Client: The target is a bacterial mRNA interferase.

Target sequence: MVKPNQGDIYWVKFGHSGNSGPSGKRPAVVIQNNLLNNSNINTTVVALLTSNRKLASVPGNIQFKKGIANLPKTSVVVVSQMATVDKLRLLEKIGTLNREKTEEVIEGCRKVISLKIFS

Starting minibinder: SEEEKQKELKKIKEKALKKFAKIAEAAVKLAKKTGSDNAWLWAQTAANTIYDLDYADDLEEGKKIIKDGTKILDAVLKLVKKEEAEAAAQ

Co-folded model of the target and the binder:
Amino acid sequence: MVKPNQGDIYWVKFGHSGNSGPSGKRPAVVIQNNLLNNSNINTTVVALLTSNRKLASVPGNIQFKKGIANLPKTSVVVVSQMATVDKLRLLEKIGTLNREKTEEVIEGCRKVISLKIFS
Amino acid sequence: SEEEKQKELKKIKEKALKKFAKIAEAAVKLAKKTGSDNAWLWAQTAANTIYDLDYADDLEEGKKIIKDGTKILDAVLKLVKKEEAEAAAQ
């Protein structure tokens, strides 16, 4: 069983077994902490990526240029698209974000799951 | 036919994505200007709708995403407008 690390970017399989074609896989960054990732828990938590650069300006979303973490295209982390996935659905590892970029992703995701009062 | 459905899907996606992108842009501007939670919600709702619609590959799925996304975006816009009216009255 693959044990991912926070900041890893994977191809993730979505859909039922009948929908396992190429259109059913999507890139995602692992956001679950490594205590849980390295445990026997069957699941991890990811945030999905898109090549639609128009989403980069949305608060909390983060754009990474092609080549960052071995990304094949300039990609945007869409922080409102978090998913709990079975670790078995993690297919090929694309690459890994460095610590600073991982923290940017985590901060963007935190805004989805918590509320700050703006002043 | 399936071919006709896919042609229609492409047409409605193109039109709706252009509309939702304009909403997202307006919402991002407002969120930056005001720091408003409701403006942030408006921007996130638009982004989520765009993401879902980009990945829709079935006509009925696409129609549902557009219908539901429009309804939710309209509801959030009402919250944004109410908040703006309250701020103006202070």

Consultant: All structures and outcomes here are computed predictions, which real binding may not follow.

Client: The first step is Y51W, in the binder's second helix. What happens?

Consultant: Y51 hydrogen-bonds to target R26 and rests against L48, T50 and Q81. The variant is predicted to bind worse. It has no reliable placement on the target, so excess bulk is only a possible explanation.

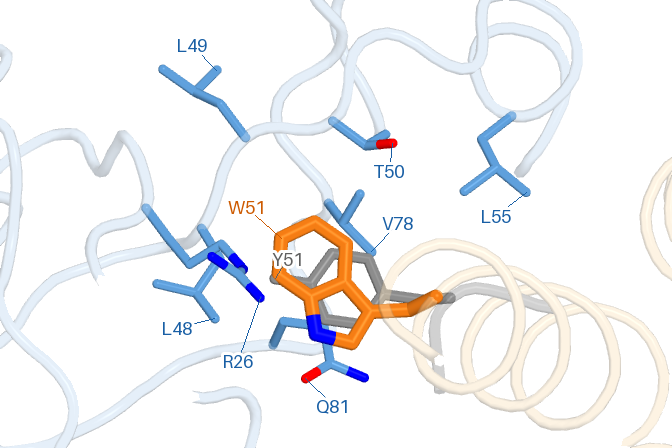
Y51W, with the old side chain gray, the new one orange, and target residues including R26, L48, T50 and Q81 blue. These views use one predicted model apiece and draw its polar contacts as dashes; the discussion ignores those that don't recur across predictions.

Client: And Y51L, replacing the same tyrosine?

Consultant: It underperforms in silico, so the start remains the working design. Again the binding arrangement is uncertain, but leucine lacks tyrosine's ring and hydroxyl, which may matter here.

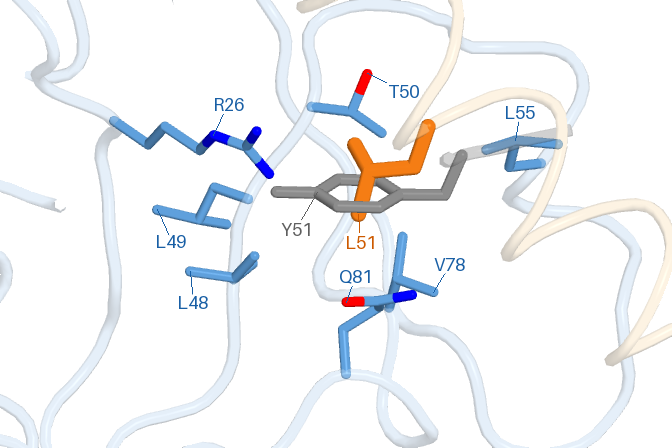
Y51L beside target R26, L48, T50 and Q81.

Client: What about W40F, earlier in that helix?

Consultant: W40 lies against target P59, K111 and V112. This replacement is predicted to bind better and enters the working design. F40 touches target P59 and L115, and the smaller ring may fit this largely nonpolar patch more comfortably, although binder Q44 loses its hydrogen bond to the P59 backbone.

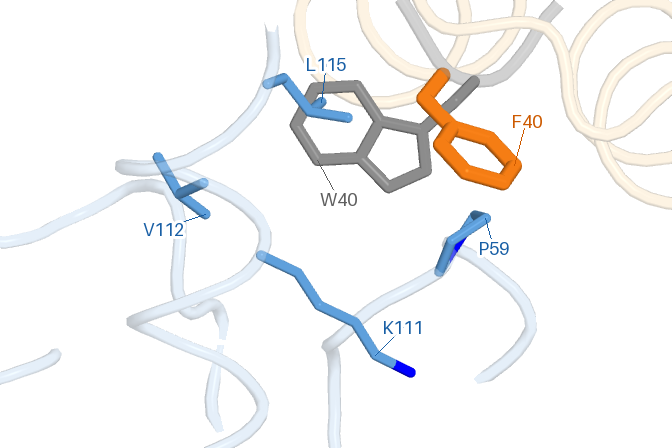
W40F with target P59, K111, V112 and L115.

Client: How do A31F and Y55E fare together?

Consultant: A31, in the first helix, only grazes target P59, while Y55, in the second, leans on target R26. The pair outperforms the working design by a wide margin in silico, and both are kept. F31 sits against P59, E55 still meets R26, and binder Q44 regains its bond to the P59 backbone. Fuller coverage of the proline or an acid beside arginine could help, but this step cannot separate them.

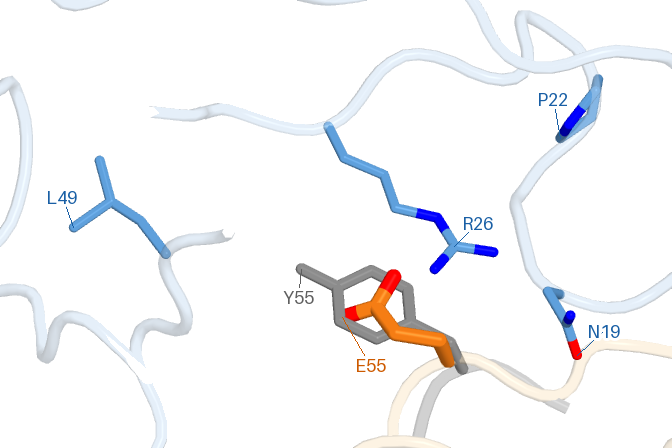
Y55E near target N19, P22, R26 and L49.

Client: Next, F40V with A56R?

Consultant: F40 currently contacts target P59 and K111, while A56, in a loop, has no lasting partner. A much weaker binder is expected. V40 reaches only P59 and R56 finds no steady contact, though binder Q44 gains target S80 and V112. Losing the ring is a plausible cause, but neither replacement is isolated.

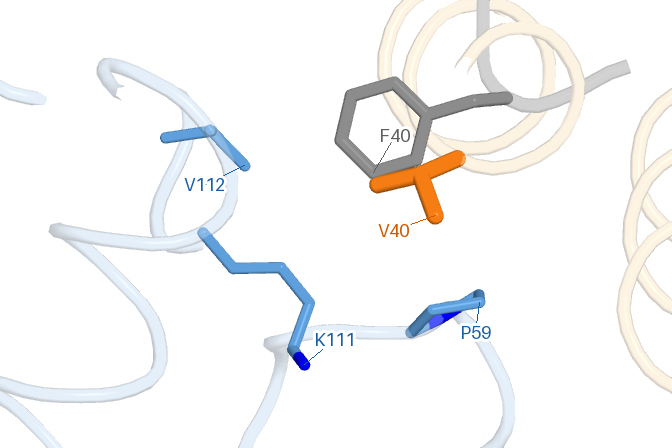
F40V with target P59, K111 and V112.

Client: What if E55Y restores the tyrosine?

Consultant: E55 lies against target R26. Predicted binding is about unchanged, so E55 stays. Tyrosine contacts R26 too, and the tie suggests that A31F supplies most of the earlier pair's gain.

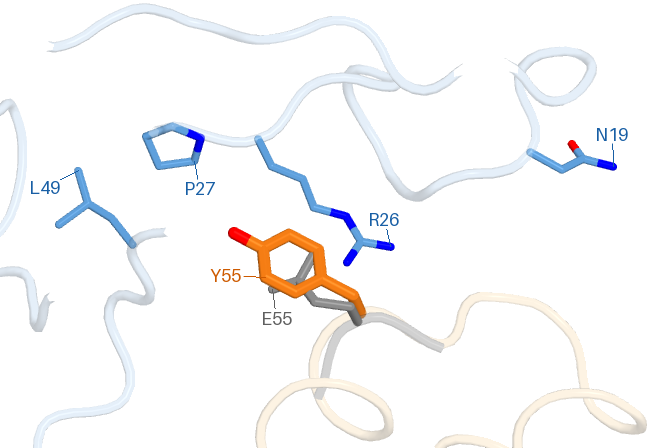
E55Y near target N19, R26, P27 and L49.

Client: And N48S, in the second helix?

Consultant: N48 hydrogen-bonds to target S80 and Q81. The variant is predicted to bind far better and becomes the working design. S48 bonds to Q81 through both backbone and side chain. Binder F40 gains target G60, binder L41 reaches target I117, and binder Q44 bonds to the S80 backbone, while binder V28 leaves target S57. The shorter side chain may let the helix settle more closely.

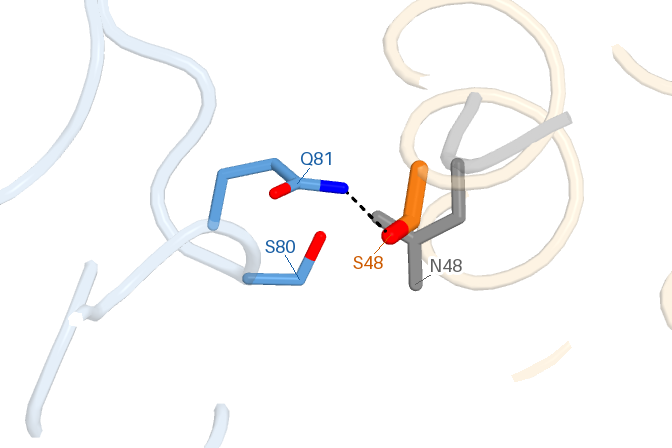
N48S beside target S80 and Q81.

Client: What does K63E do in the third helix?

Consultant: K63 has no persistent contact with the target. The designs perform about equally in silico, and K63 is retained. E63 also lacks a partner, which probably explains why reversing the charge matters little, although binder D57 loses its bond to the backbone of target G21.

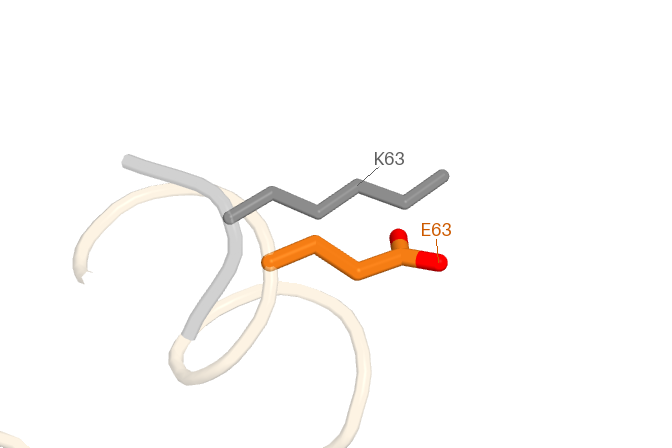
K63E, with no target residue near enough to draw.

Client: How about D57E, in the loop?

Consultant: D57 touches target S20 and makes that G21 bond. Expected binding is much the same, so D57 stays. E57 merely brushes target N19, while binder K82 gains contact and a hydrogen bond with target S119. These changes may offset each other, or simply count for little.

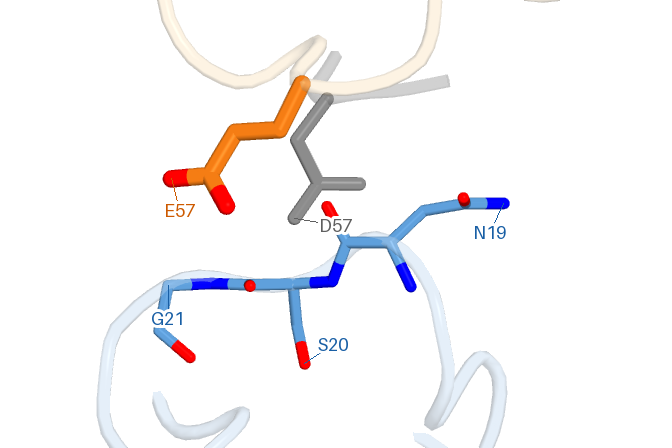
D57E with target N19, S20 and G21.

Client: And A43V, back in the second helix?

Consultant: A43 sits against target P59. The variant underperforms badly in silico. V43 touches target V58 as well as P59, but binder V28 loses V58, and binder F40 loses target G60 and V112. The branched side chain probably wedges its neighbors away from the surface.

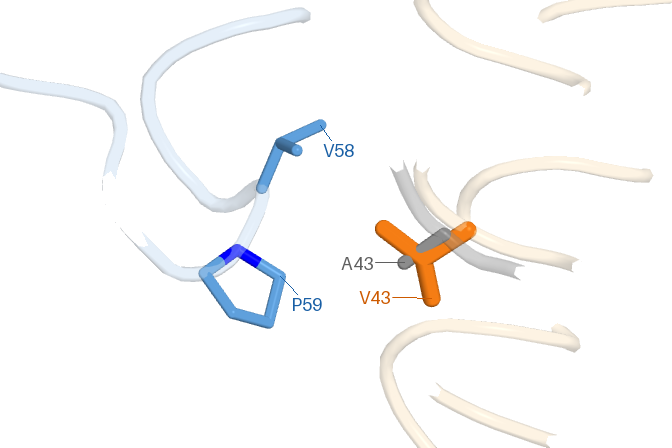
A43V beside target V58 and P59.

Client: What about A47L, a turn further along?

Consultant: A47 rests on target V58. Binding is predicted to be far worse. No dependable bound arrangement emerges, so contacts cannot explain it, though leucine may need more room than this spot offers.

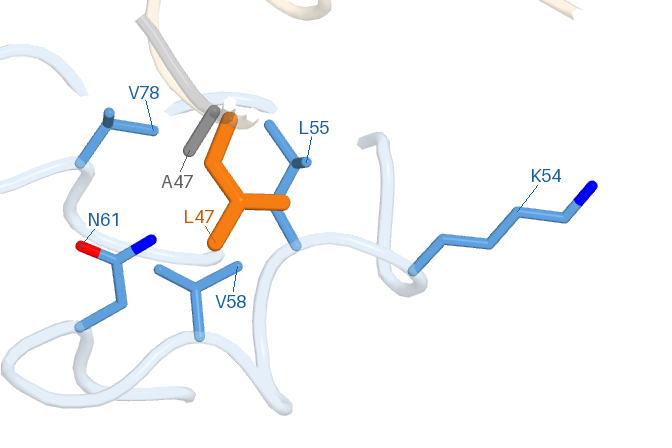
A47L laid onto the earlier design's pose, near target L55, V58, N61 and V78.

Client: How does the loop replacement D58I fare?

Consultant: D58 touches target N19. There is little predicted difference, and the working design stands. I58 has no stable partner, binder D57 leaves target S20, and the backbone of binder E55 bonds to target R26. The N19 contact seems dispensable.

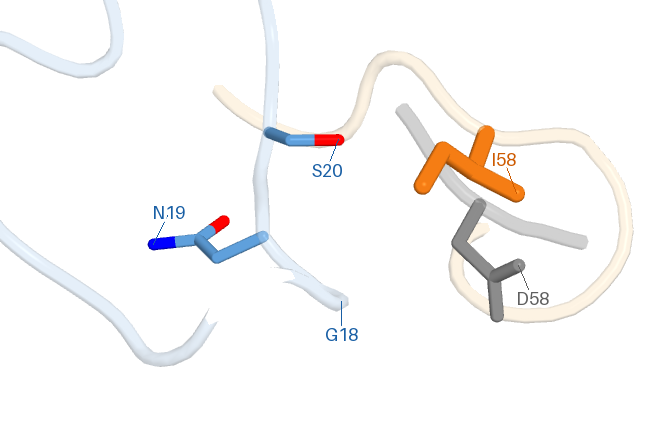
D58I near target G18, N19 and S20.

Client: And S48D?

Consultant: S48 holds target Q81 through backbone and side-chain hydrogen bonds. This variant is expected to be a weaker binder. D48 bonds to target S80 and Q81, as asparagine does, but binder Q44 no longer presses against S80, and binder D57 loses target S20 and G21. Both larger residues trail serine, suggesting that size matters here.

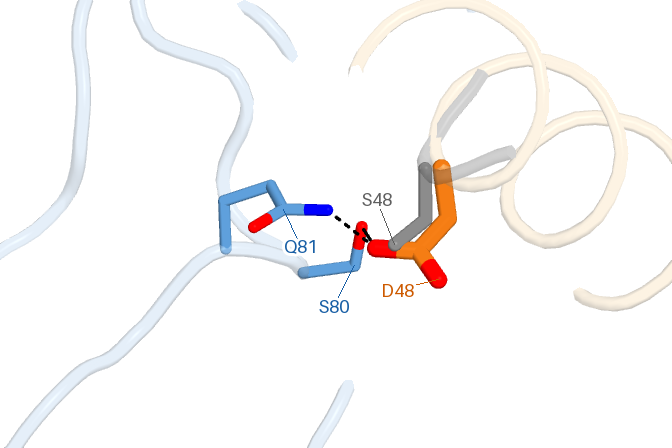
S48D beside target S80 and Q81.

Client: What happens with F40Y?

Consultant: F40 now nestles among target P59, G60, K111, V112 and L115. The replacement underperforms heavily in silico. Y40 keeps only P59, binder L41 loses target I117, and binder Q44 loses target V58 and its bond to N61. The added hydroxyl probably fits poorly in a snug, mostly nonpolar site.

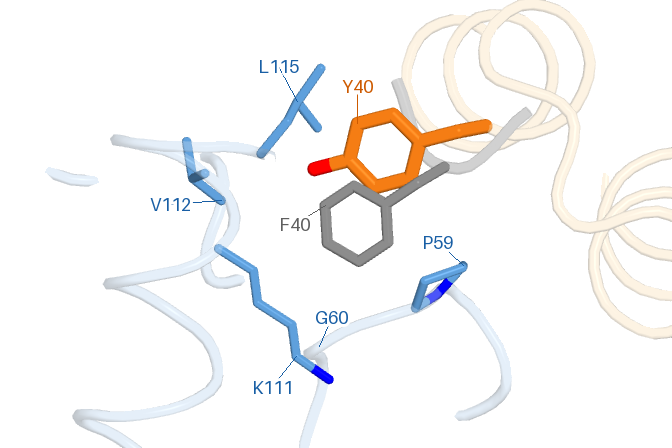
F40Y with target P59, G60, K111, V112 and L115.

Client: How does Y51L do in the present working design?

Consultant: Here Y51 lies against target L48, T50 and Q81. Leucine is again predicted to bind worse. It keeps those partners and adds target V78, so the contacts alone do not explain the drop.

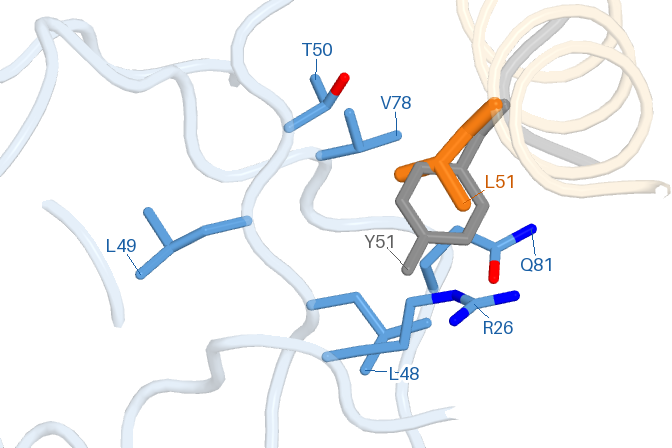
Y51L among target L48, T50, V78 and Q81.

Client: And Y51F, at that same site?

Consultant: It is expected to be a far weaker binder. F51 has the same partners as leucine, while binder Q44 stops pressing against target S80, and binder D57 loses target S20 and G21. Tyrosine's hydroxyl appears important, although the working design shows no steady hydrogen bond from it. Why phenylalanine fares worse than leucine is unclear.

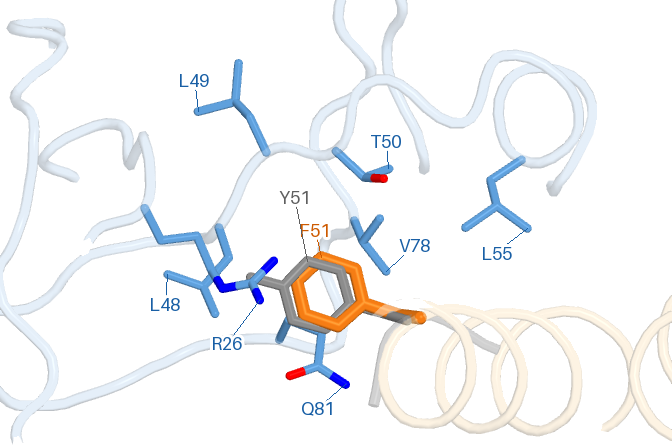
Y51F near target R26, L48, T50, V78 and Q81.

Client: What about D37F, early in the second helix?

Consultant: D37 contacts target L115. The variant underperforms in silico. F37 instead meets target K116 and F118, and binder Y51 gains target R26, but binder F40, L41 and D57 lose target G60, I117 and S20, respectively. The ring may find its new partners by shifting the helix out of a better fit.

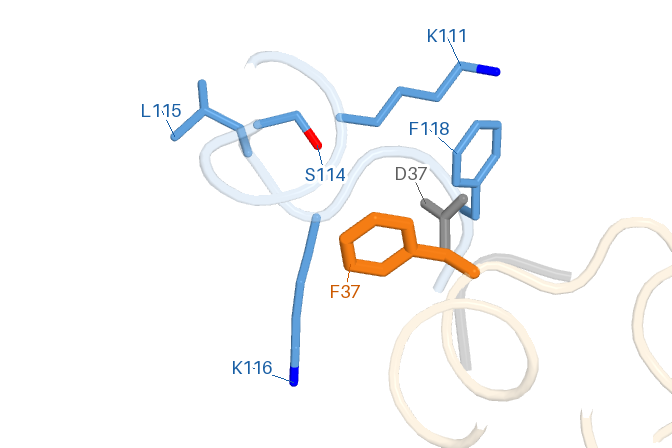
D37F near target L115, K116 and F118.

Client: Which design ranks highest overall?

Consultant: The one carrying A31F, W40F, N48S and Y55E, which is predicted to bind far better than the start.

Its sequence is: SEEEKQKELKKIKEKALKKFAKIAEAAVKLFKKTGSDNAFLWAQTAASTIYDLDEADDLEEGKKIIKDGTKILDAVLKLVKKEEAEAAAQ

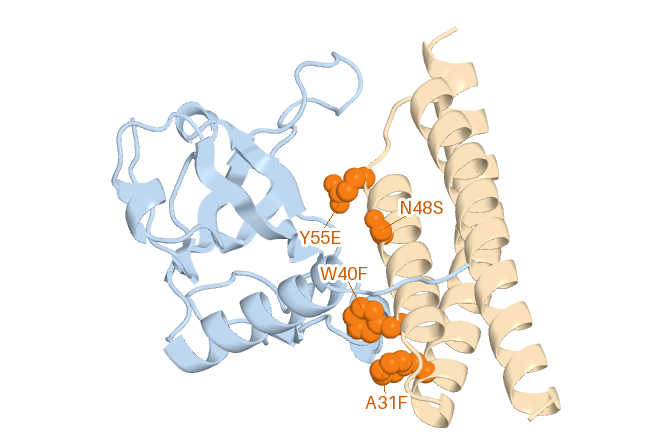
The final complex, with the target pale blue, the binder pale orange, and side chains that differ from the start as orange spheres.

Client: What does this target want from a binder?

Consultant: The predictions favor an interface carried by the binder's second helix, with help from the first. Phenylalanines at binder positions 31 and 40 cover target P59, with F40 extending to V112 and L115. Alanines at 43 and 47 suit the close approach to target P59 and V58, and tyrosine is preferred at 51, against target L48, T50 and Q81.

Among polar contacts, they favor a small serine at binder position 48, bonding to target Q81. The modelled interface also has binder Q44 bonding to target P59, N61 and S80, though no step replaces it. Binder E55 forms a salt bridge with target R26, but tyrosine does about as well when tried, and positions 57, 58 and 63 tolerate their replacements.

The predictions argue against extra bulk at binder positions 43, 47 and 48, tryptophan or tyrosine at 40, phenylalanine at 37, and giving up Y51. A new local contact seems to be worth little when it unsettles the neighboring ones.